# A nanobody against a Desulfococcus response regulator receiver protein

The binder covers a surface of loops and neighbouring helices on a response regulator receiver protein from Desulfococcus. This patch offers hydrophobic side chains to pack against and exposed backbone for hydrogen bonding.

Target: MVTIMTVGAAVSSGEFSDEIGARDAAKAVSVDSGGAALDMLLEKQVDLVIVDETLKDMSGLDLARQVAVKNPLAAVALVSPLSEEAFHETTEGLGLLAQLPPHPRRSDARVLLEKFARVVRMTERVGG

Starting nanobody: EVQLVESGGGLVQPGGSLRLSCAASGVTSSSNIMGWFRQAPGKGREFVATHTNINGVIRTNYADSVKGRFTISRDNAGNSVYLQMNSLRAEDTAVYYCLFIEFVGPYSYERYGYWGQGTQVTVSS

The two are predicted to dock like this:
Amino acid sequence: MVTIMTVGAAVSSGEFSDEIGARDAAKAVSVDSGGAALDMLLEKQVDLVIVDETLKDMSGLDLARQVAVKNPLAAVALVSPLSEEAFHETTEGLGLLAQLPPHPRRSDARVLLEKFARVVRMTERVGG
Amino acid sequence: EVQLVESGGGLVQPGGSLRLSCAASGVTSSSNIMGWFRQAPGKGREFVATHTNINGVIRTNYADSVKGRFTISRDNAGNSVYLQMNSLRAEDTAVYYCLFIEFVGPYSYERYGYWGQGTQVTVSS
Repeated sequence: MVTIMTVGAAVSSGEFSDEIGARDAAKAVSVDSGGAALDMLLEKQVDLVIVDETLKDMSGLDLARQVAVKNPLAAVALVSPLSEEAFHETTEGLGLLAQLPPHPRRSDARVLLEKFARVVRMTERVGG
Repeated sequence: EVQLVESGGGLVQPGGSLRLSCAASGVTSSSNIMGWFRQAPGKGREFVATHTNINGVIRTNYADSVKGRFTISRDNAGNSVYLQMNSLRAEDTAVYYCLFIEFVGPYSYERYGYWGQGTQVTVSS
């Protein structure tokens, strides 16, 4: 069971959100601010964080940076209108999973979920 | 498979210092994150410090509560990470866990995360 969190309006409603929520063996939760997202990450394991470009209290990029630092096991996708090259330069070193276009559609959710399924493996190892 | 060996915890007086070590073996990729998280009794595991090298971009990050007191460093030759902890306070008492995340495979985004067993740090007069 994986947990997917959407942060912000563009990724928390409409056909994009519907596709995320329809995924078998996944639980989707939505929050509407960067602060709420960070609070939830302290309380539960989240495997994928999907972040809108602009949030009520911070930019999506600012949230993505904080998640990469504070919750490095979580994969992050970020909505950005930048060209692929500019996005790569702006987010270099953060290890983000994917860029999403503004107003993401159902097909964008499918592509994201395919990337997530292929490239992210998480194992928590508890020693003695 | 990656294995982590942690050491360096112990009992120390307030204001004292400790150096934690974590050695990773079985590493297959140069793109990875190594770092330290801690868990005090009855609390969640919280971020302390990370050293990241993803596609050659190196970053170090610290929790606000430890900036200026703790220093994370890394052995270029051995995939070991260290946490020098100075000016220790009672609130630093916790089990400290090494975290290792490697990014592997032909897609560069296949990631695997590993936790160490934890080492106890106790700051008490």

Every structure and binding outcome here is computed, not measured. Numbering is sequential along each chain and follows no antibody scheme.

At the start, binder F37, L99, I101 and W115 gather around target P72 and L73, while binder F47 and N61 meet target V69. CDR2 lies against the loop around target G93, and CDR3 reaches target L97. All mutations are in the binder.

## Trial 1: I54T + E110Y

How does I54T + E110Y compare with the starting design?

Prediction: It is inferior by the score. Binder I54 in CDR2 rests against target G93 and G95, while binder E110 in CDR3 only grazes target R118 and V119. The variant cannot be placed reliably, so its contacts are unknown. Smaller, polar threonine may cover the glycines poorly, but either mutation could be responsible.

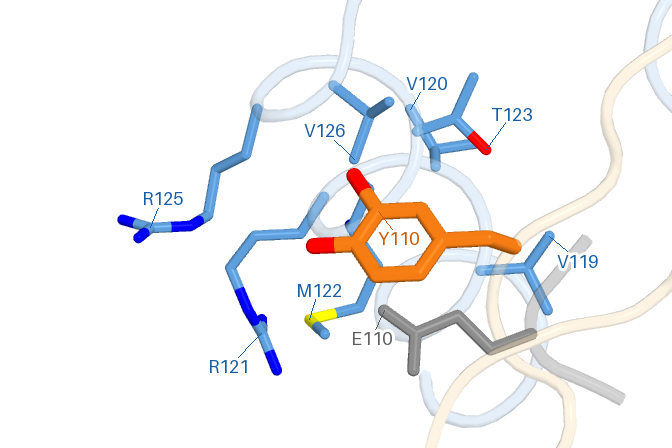
E110Y near target V119, R121 and M122, with the old side chain gray, the new one orange and target residues blue. Here and below, any dashes link polar atoms that lie close in one sampled model; the text goes by what most predictions agree on, which may be fewer bonds.

## Trial 2: R111L + Y112F

What does R111L + Y112F do in CDR3?

Prediction: Computed binding goes down. Binder R111 hydrogen-bonds to the backbone of target P72, A74 and G95, whereas binder Y112 just brushes target R121. No dependable pose emerges. Leucine's side chain cannot donate hydrogen bonds, a plausible cause.

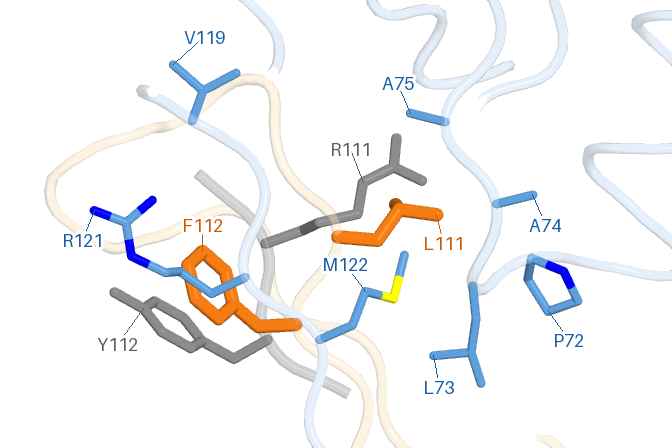
R111L + Y112F overlaid on the earlier pose, near target P72, A74 and R121.

## Trial 3: I54N + R111F

What follows from I54N + R111F?

Prediction: Predicted binding is weaker, and the starting design stays. The new pose is uncertain, but asparagine makes the contact with target G93 and G95 polar, and phenylalanine offers bulk without arginine's hydrogen bonds to the target backbone. Either change may matter.

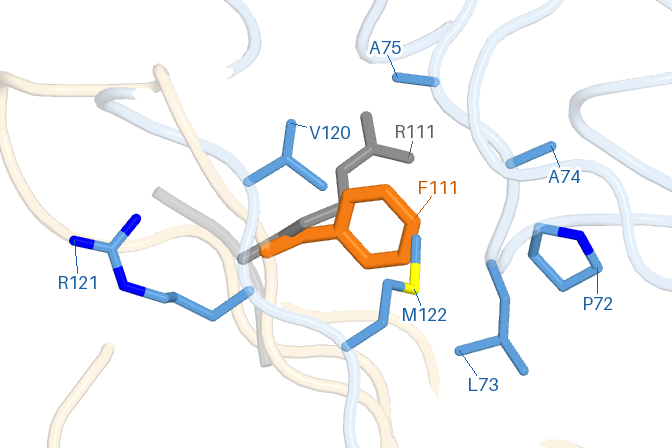
R111F overlaid on the earlier pose, near target P72, A74 and A75.

## Trial 4: T50D + G113I

How does T50D + G113I fare?

Prediction: Computed binding goes up sharply, making this the best design so far. In CDR3, G113 only skims target L73, R121 and T123, whereas I113 packs against target L73. In CDR2, T50 has no lasting contact, and D50 lightly touches target V69 and P72.

Elsewhere, binder R59 gains packing with target V69, binder N61 bonds to that residue's backbone, and binder F103 meets target G95. Binder I101 loses target L73, and binder R111 loses its bond to target G95. Better hydrophobic cover of target L73 is a likely benefit, though neither mutation is tested alone.

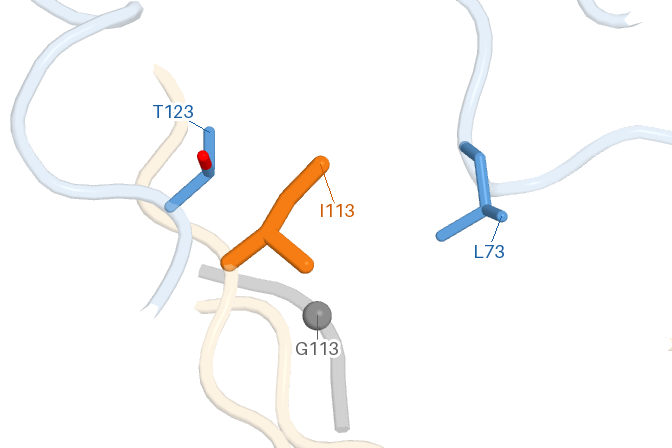
G113I beside target L73 and T123.

## Trial 5: Y109R + R111L

With T50D + G113I carried forward, what does Y109R + R111L do?

Prediction: It is predicted to be very harmful. Binder Y109 in CDR3 lies against target G95 and pairs backbone to backbone with target L96. Binder R111 bonds to the backbone of target P72, L73 and A74. The variant has no reliable pose, and this further loss suggests that arginine's hydrogen bonds matter specifically at position 111.

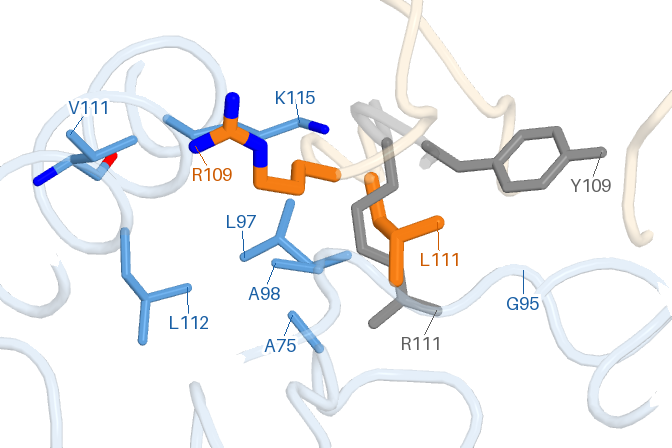
Y109R + R111L overlaid on the earlier pose, near target A75, G95, L97 and K115.

## Trial 6: T52D + R59W

What happens with T52D + R59W in CDR2?

Prediction: Predicted binding is much weaker. Binder T52 grazes target G93, while binder R59 bonds to that glycine's backbone and leans on target V69. The new contacts are unresolved. Rigid tryptophan may be unable to do both jobs, and aspartate may sit poorly near backbone carbonyls.

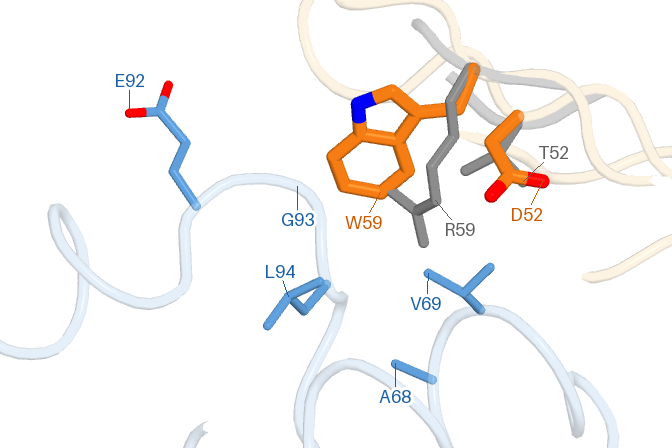
T52D + R59W overlaid on the earlier pose, near target V69, E92 and G93.

## Trial 7: V57Q + I113H

Where does V57Q + I113H rank?

Prediction: By the score, it is far inferior. Binder V57 in CDR2 packs against target E92 and G93, and binder I113 against target L73. Both replacements are more polar and may spoil that packing, though no trustworthy pose shows how.

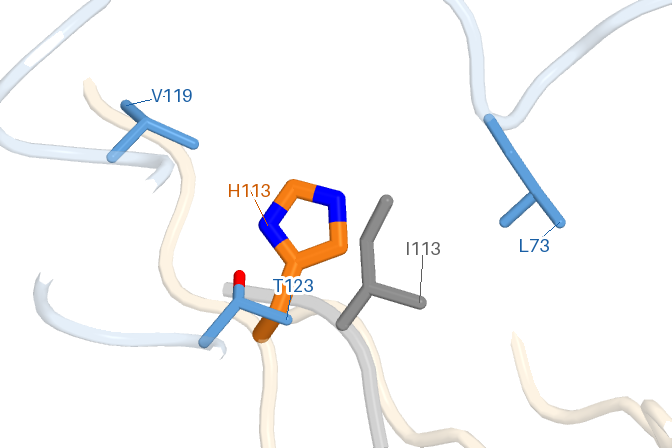
I113H with target L73, V119 and T123.

## Trial 8: Y107N + Y112A

How does Y107N + Y112A affect the design?

Prediction: Computed binding drops steeply. In CDR3, Y107 rests on target E84 and H88, and binder Y112 on target V119. The variant's placement is uncertain, but removing both rings probably sacrifices useful contact with these helices.

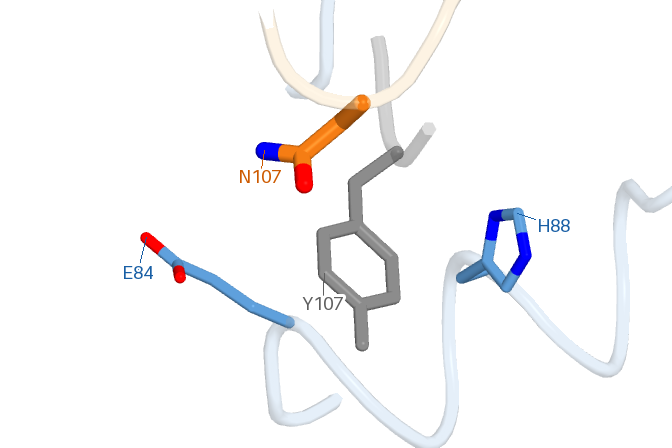
Y107N with target E84 and H88.

## Trial 9: Y109D + I113N

What is the effect of Y109D + I113N?

Prediction: The pair is predicted to be strongly harmful. Aspartate replaces the ring lying on target G95, and asparagine replaces the hydrophobic partner of target L73. No convincing pose results. Together with trial 7, this suggests that polarity suits position 113 poorly, although neither trial isolates it.

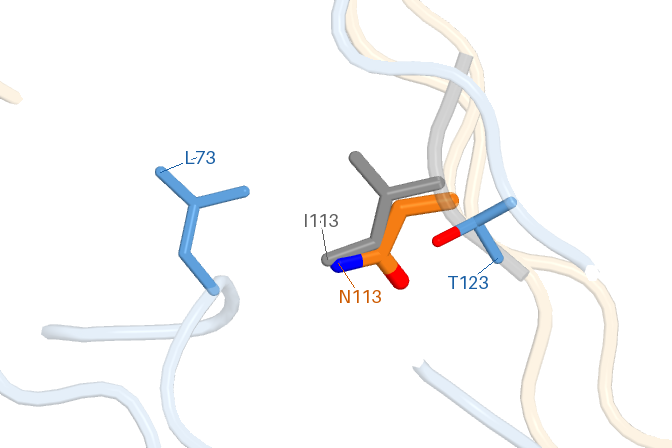
I113N with target L73 and T123.

## Trial 10: I54T + N55H

What comes of I54T + N55H in CDR2?

Prediction: Predicted binding is far weaker. Binder I54 covers target G93 and G95, while binder N55 only brushes target H88 and E92. The new contacts cannot be assigned. Glycines leave the backbone accessible, and isoleucine may fit over it better than threonine does.

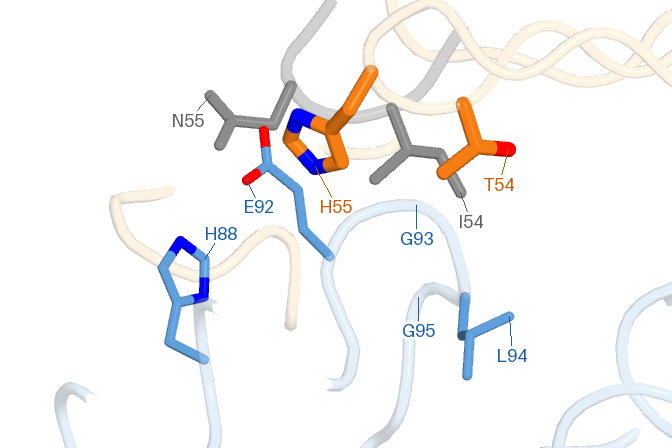
I54T + N55H with target H88, E92, G93 and G95.

## Trial 11: P106Q + Y109S

How does P106Q + Y109S in CDR3 compare?

Prediction: It is predicted to be harmless but offers no clear gain, so it is not kept. The backbone bond from binder P106 to target H88 disappears, and Q106 makes no lasting contact. Binder S109 merely grazes target L96 and L97, giving up tyrosine's packing and backbone pairing. Binder S108 loses its bond to target K115, while binder R111 gains packing with target V119. Neither original residue appears essential.

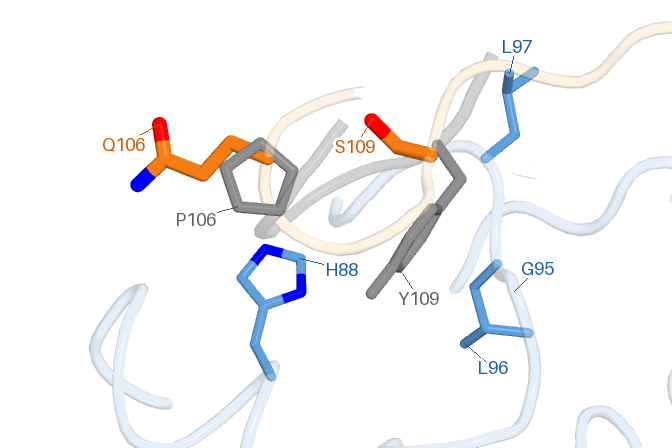
P106Q + Y109S with target H88, G95, L96 and L97.

## Trial 12: I54L + Y109D

What does I54L + Y109D bring?

Prediction: Computed binding goes down a long way. Both original residues touch target G95, and the variant cannot be positioned with confidence. Leucine is still hydrophobic but branches differently, so shape at position 54 may matter. The new charge at 109 could also contribute.

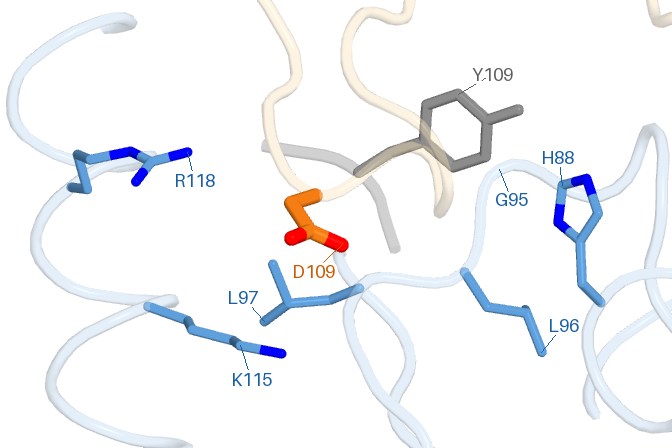
Y109D with target G95, L96, L97 and K115.

## Trial 13: R59Y + Y107Q

How does the design respond to R59Y + Y107Q?

Prediction: It becomes far inferior by the score. The pair removes the arginine spanning target V69 and G93 and the ring against target E84 and H88. There is no reliable pose, but as in trials 6 and 8, losing either set of contacts could explain the result.

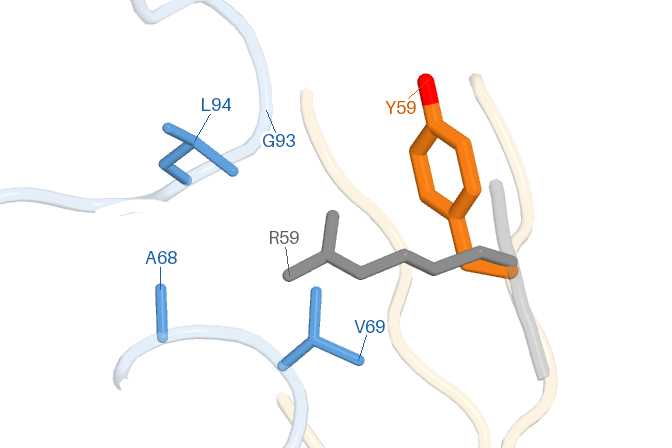
R59Y overlaid on the earlier pose, near target A68, V69, G93 and L94.

## Trial 14: V57Y + Y109D

What happens with V57Y + Y109D?

Prediction: Predicted binding is stronger, and this becomes the best design so far. Binder Y57 keeps valine's packing against target E92 and G93 with a larger side chain. Binder D109 trades contacts with target G95 and L96 for a salt bridge to target K115. Binder S108 loses its bond to that lysine, and binder R111 gains packing with target V119.

Charge pairing and broader packing may both help. Y109D also appears in trials 9 and 12, which points to I113N and I54L as the liabilities there, unless V57Y is compensating here.

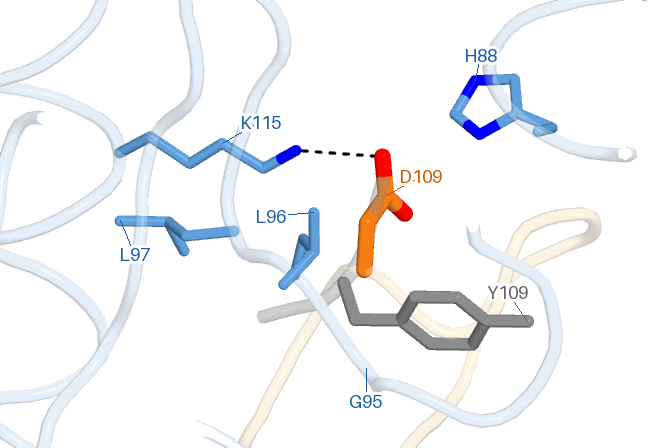
Y109D with target H88, L96, L97 and K115.

## Trial 15: S30G + S108N

With V57Y + Y109D also carried forward, what does S30G + S108N do?

Prediction: The variant is superior by the score, and both mutations are kept. Position 30 in CDR1 has no persistent target contact before or after, and position 108 in CDR3 only skims target G95 and L96 either way. Elsewhere, binder N55 switches from packing to hydrogen bonding with target E92, and binder W115 gains packing with target E124. The mutated residues' own contacts do not explain the gain.

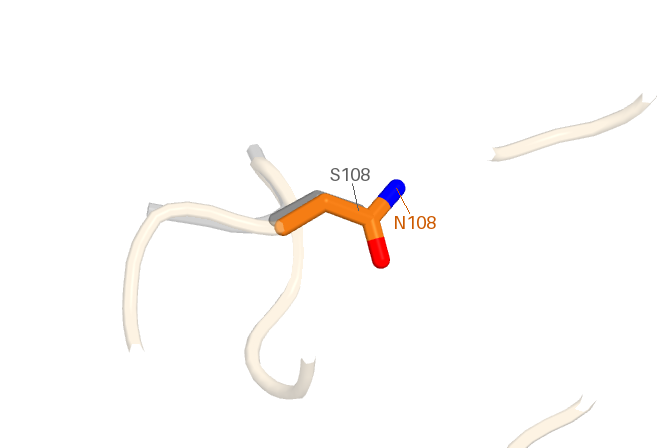
S108N, with no target residue near enough to draw.

## Trial 16: I54H + Y57F

How does I54H + Y57F fare?

Prediction: Computed binding falls sharply against the best design so far. Binder I54 sits against target G93, and binder Y57 against target E92 and G93. The variant has no dependable pose. Histidine may fit this loop poorly, in line with the other replacements at 54, though losing tyrosine's hydroxyl could also matter.

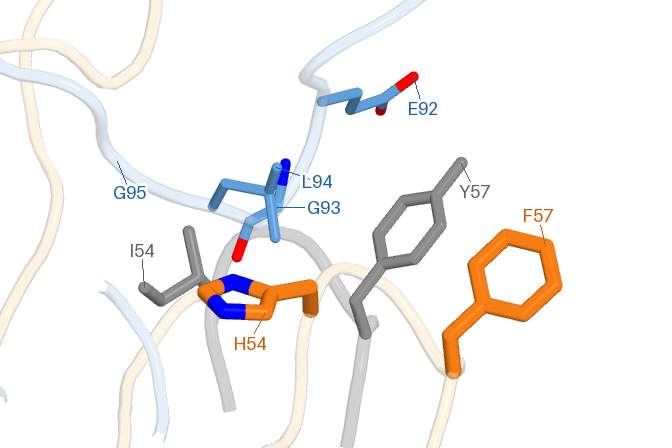
I54H + Y57F with target E92, G93, L94 and G95.

## The resulting design

The overall best comes from trial 15 and carries S30G + T50D + V57Y + S108N + Y109D + G113I. Its modelled interface is confident, and its predicted binding is far stronger than the starting design's.

Final nanobody: EVQLVESGGGLVQPGGSLRLSCAASGVTSGSNIMGWFRQAPGKGREFVADHTNINGYIRTNYADSVKGRFTISRDNAGNSVYLQMNSLRAEDTAVYYCLFIEFVGPYNDERYIYWGQGTQVTVSS

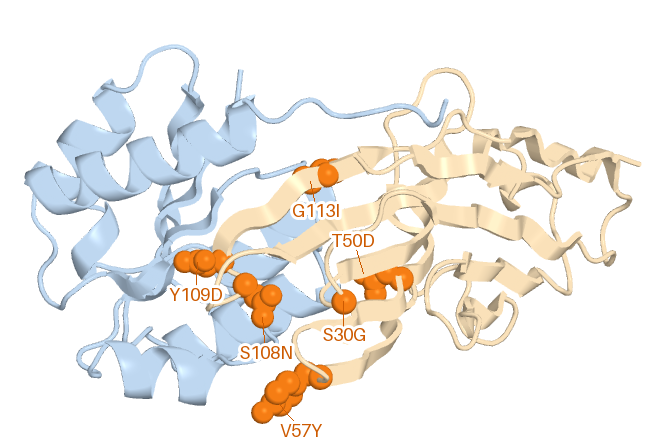
The whole final complex, with the target pale blue, the binder pale orange and side chains that differ from the start as orange spheres.

## What this target wants from a binder

The predictions favor hydrophobic cover for target P72 and L73, supplied by binder I33, F37, F47, L99, I101, I113 and W115. Around it, they favor hydrogen bonds to the target backbone from binder R59, N61 and R111. They also favor isoleucine at 54 over target G93, and tyrosine at 57 on the same loop together with aspartate at 109 facing target K115.

Binder positions 30, 106, 108 and 109 tolerate some change. The predictions disfavor replacing binder I54 (even with leucine), R59 or R111, putting polar side chains at 113, and removing the rings at 107 and 112. Because every trial pairs two mutations, these preferences for single positions remain inferences.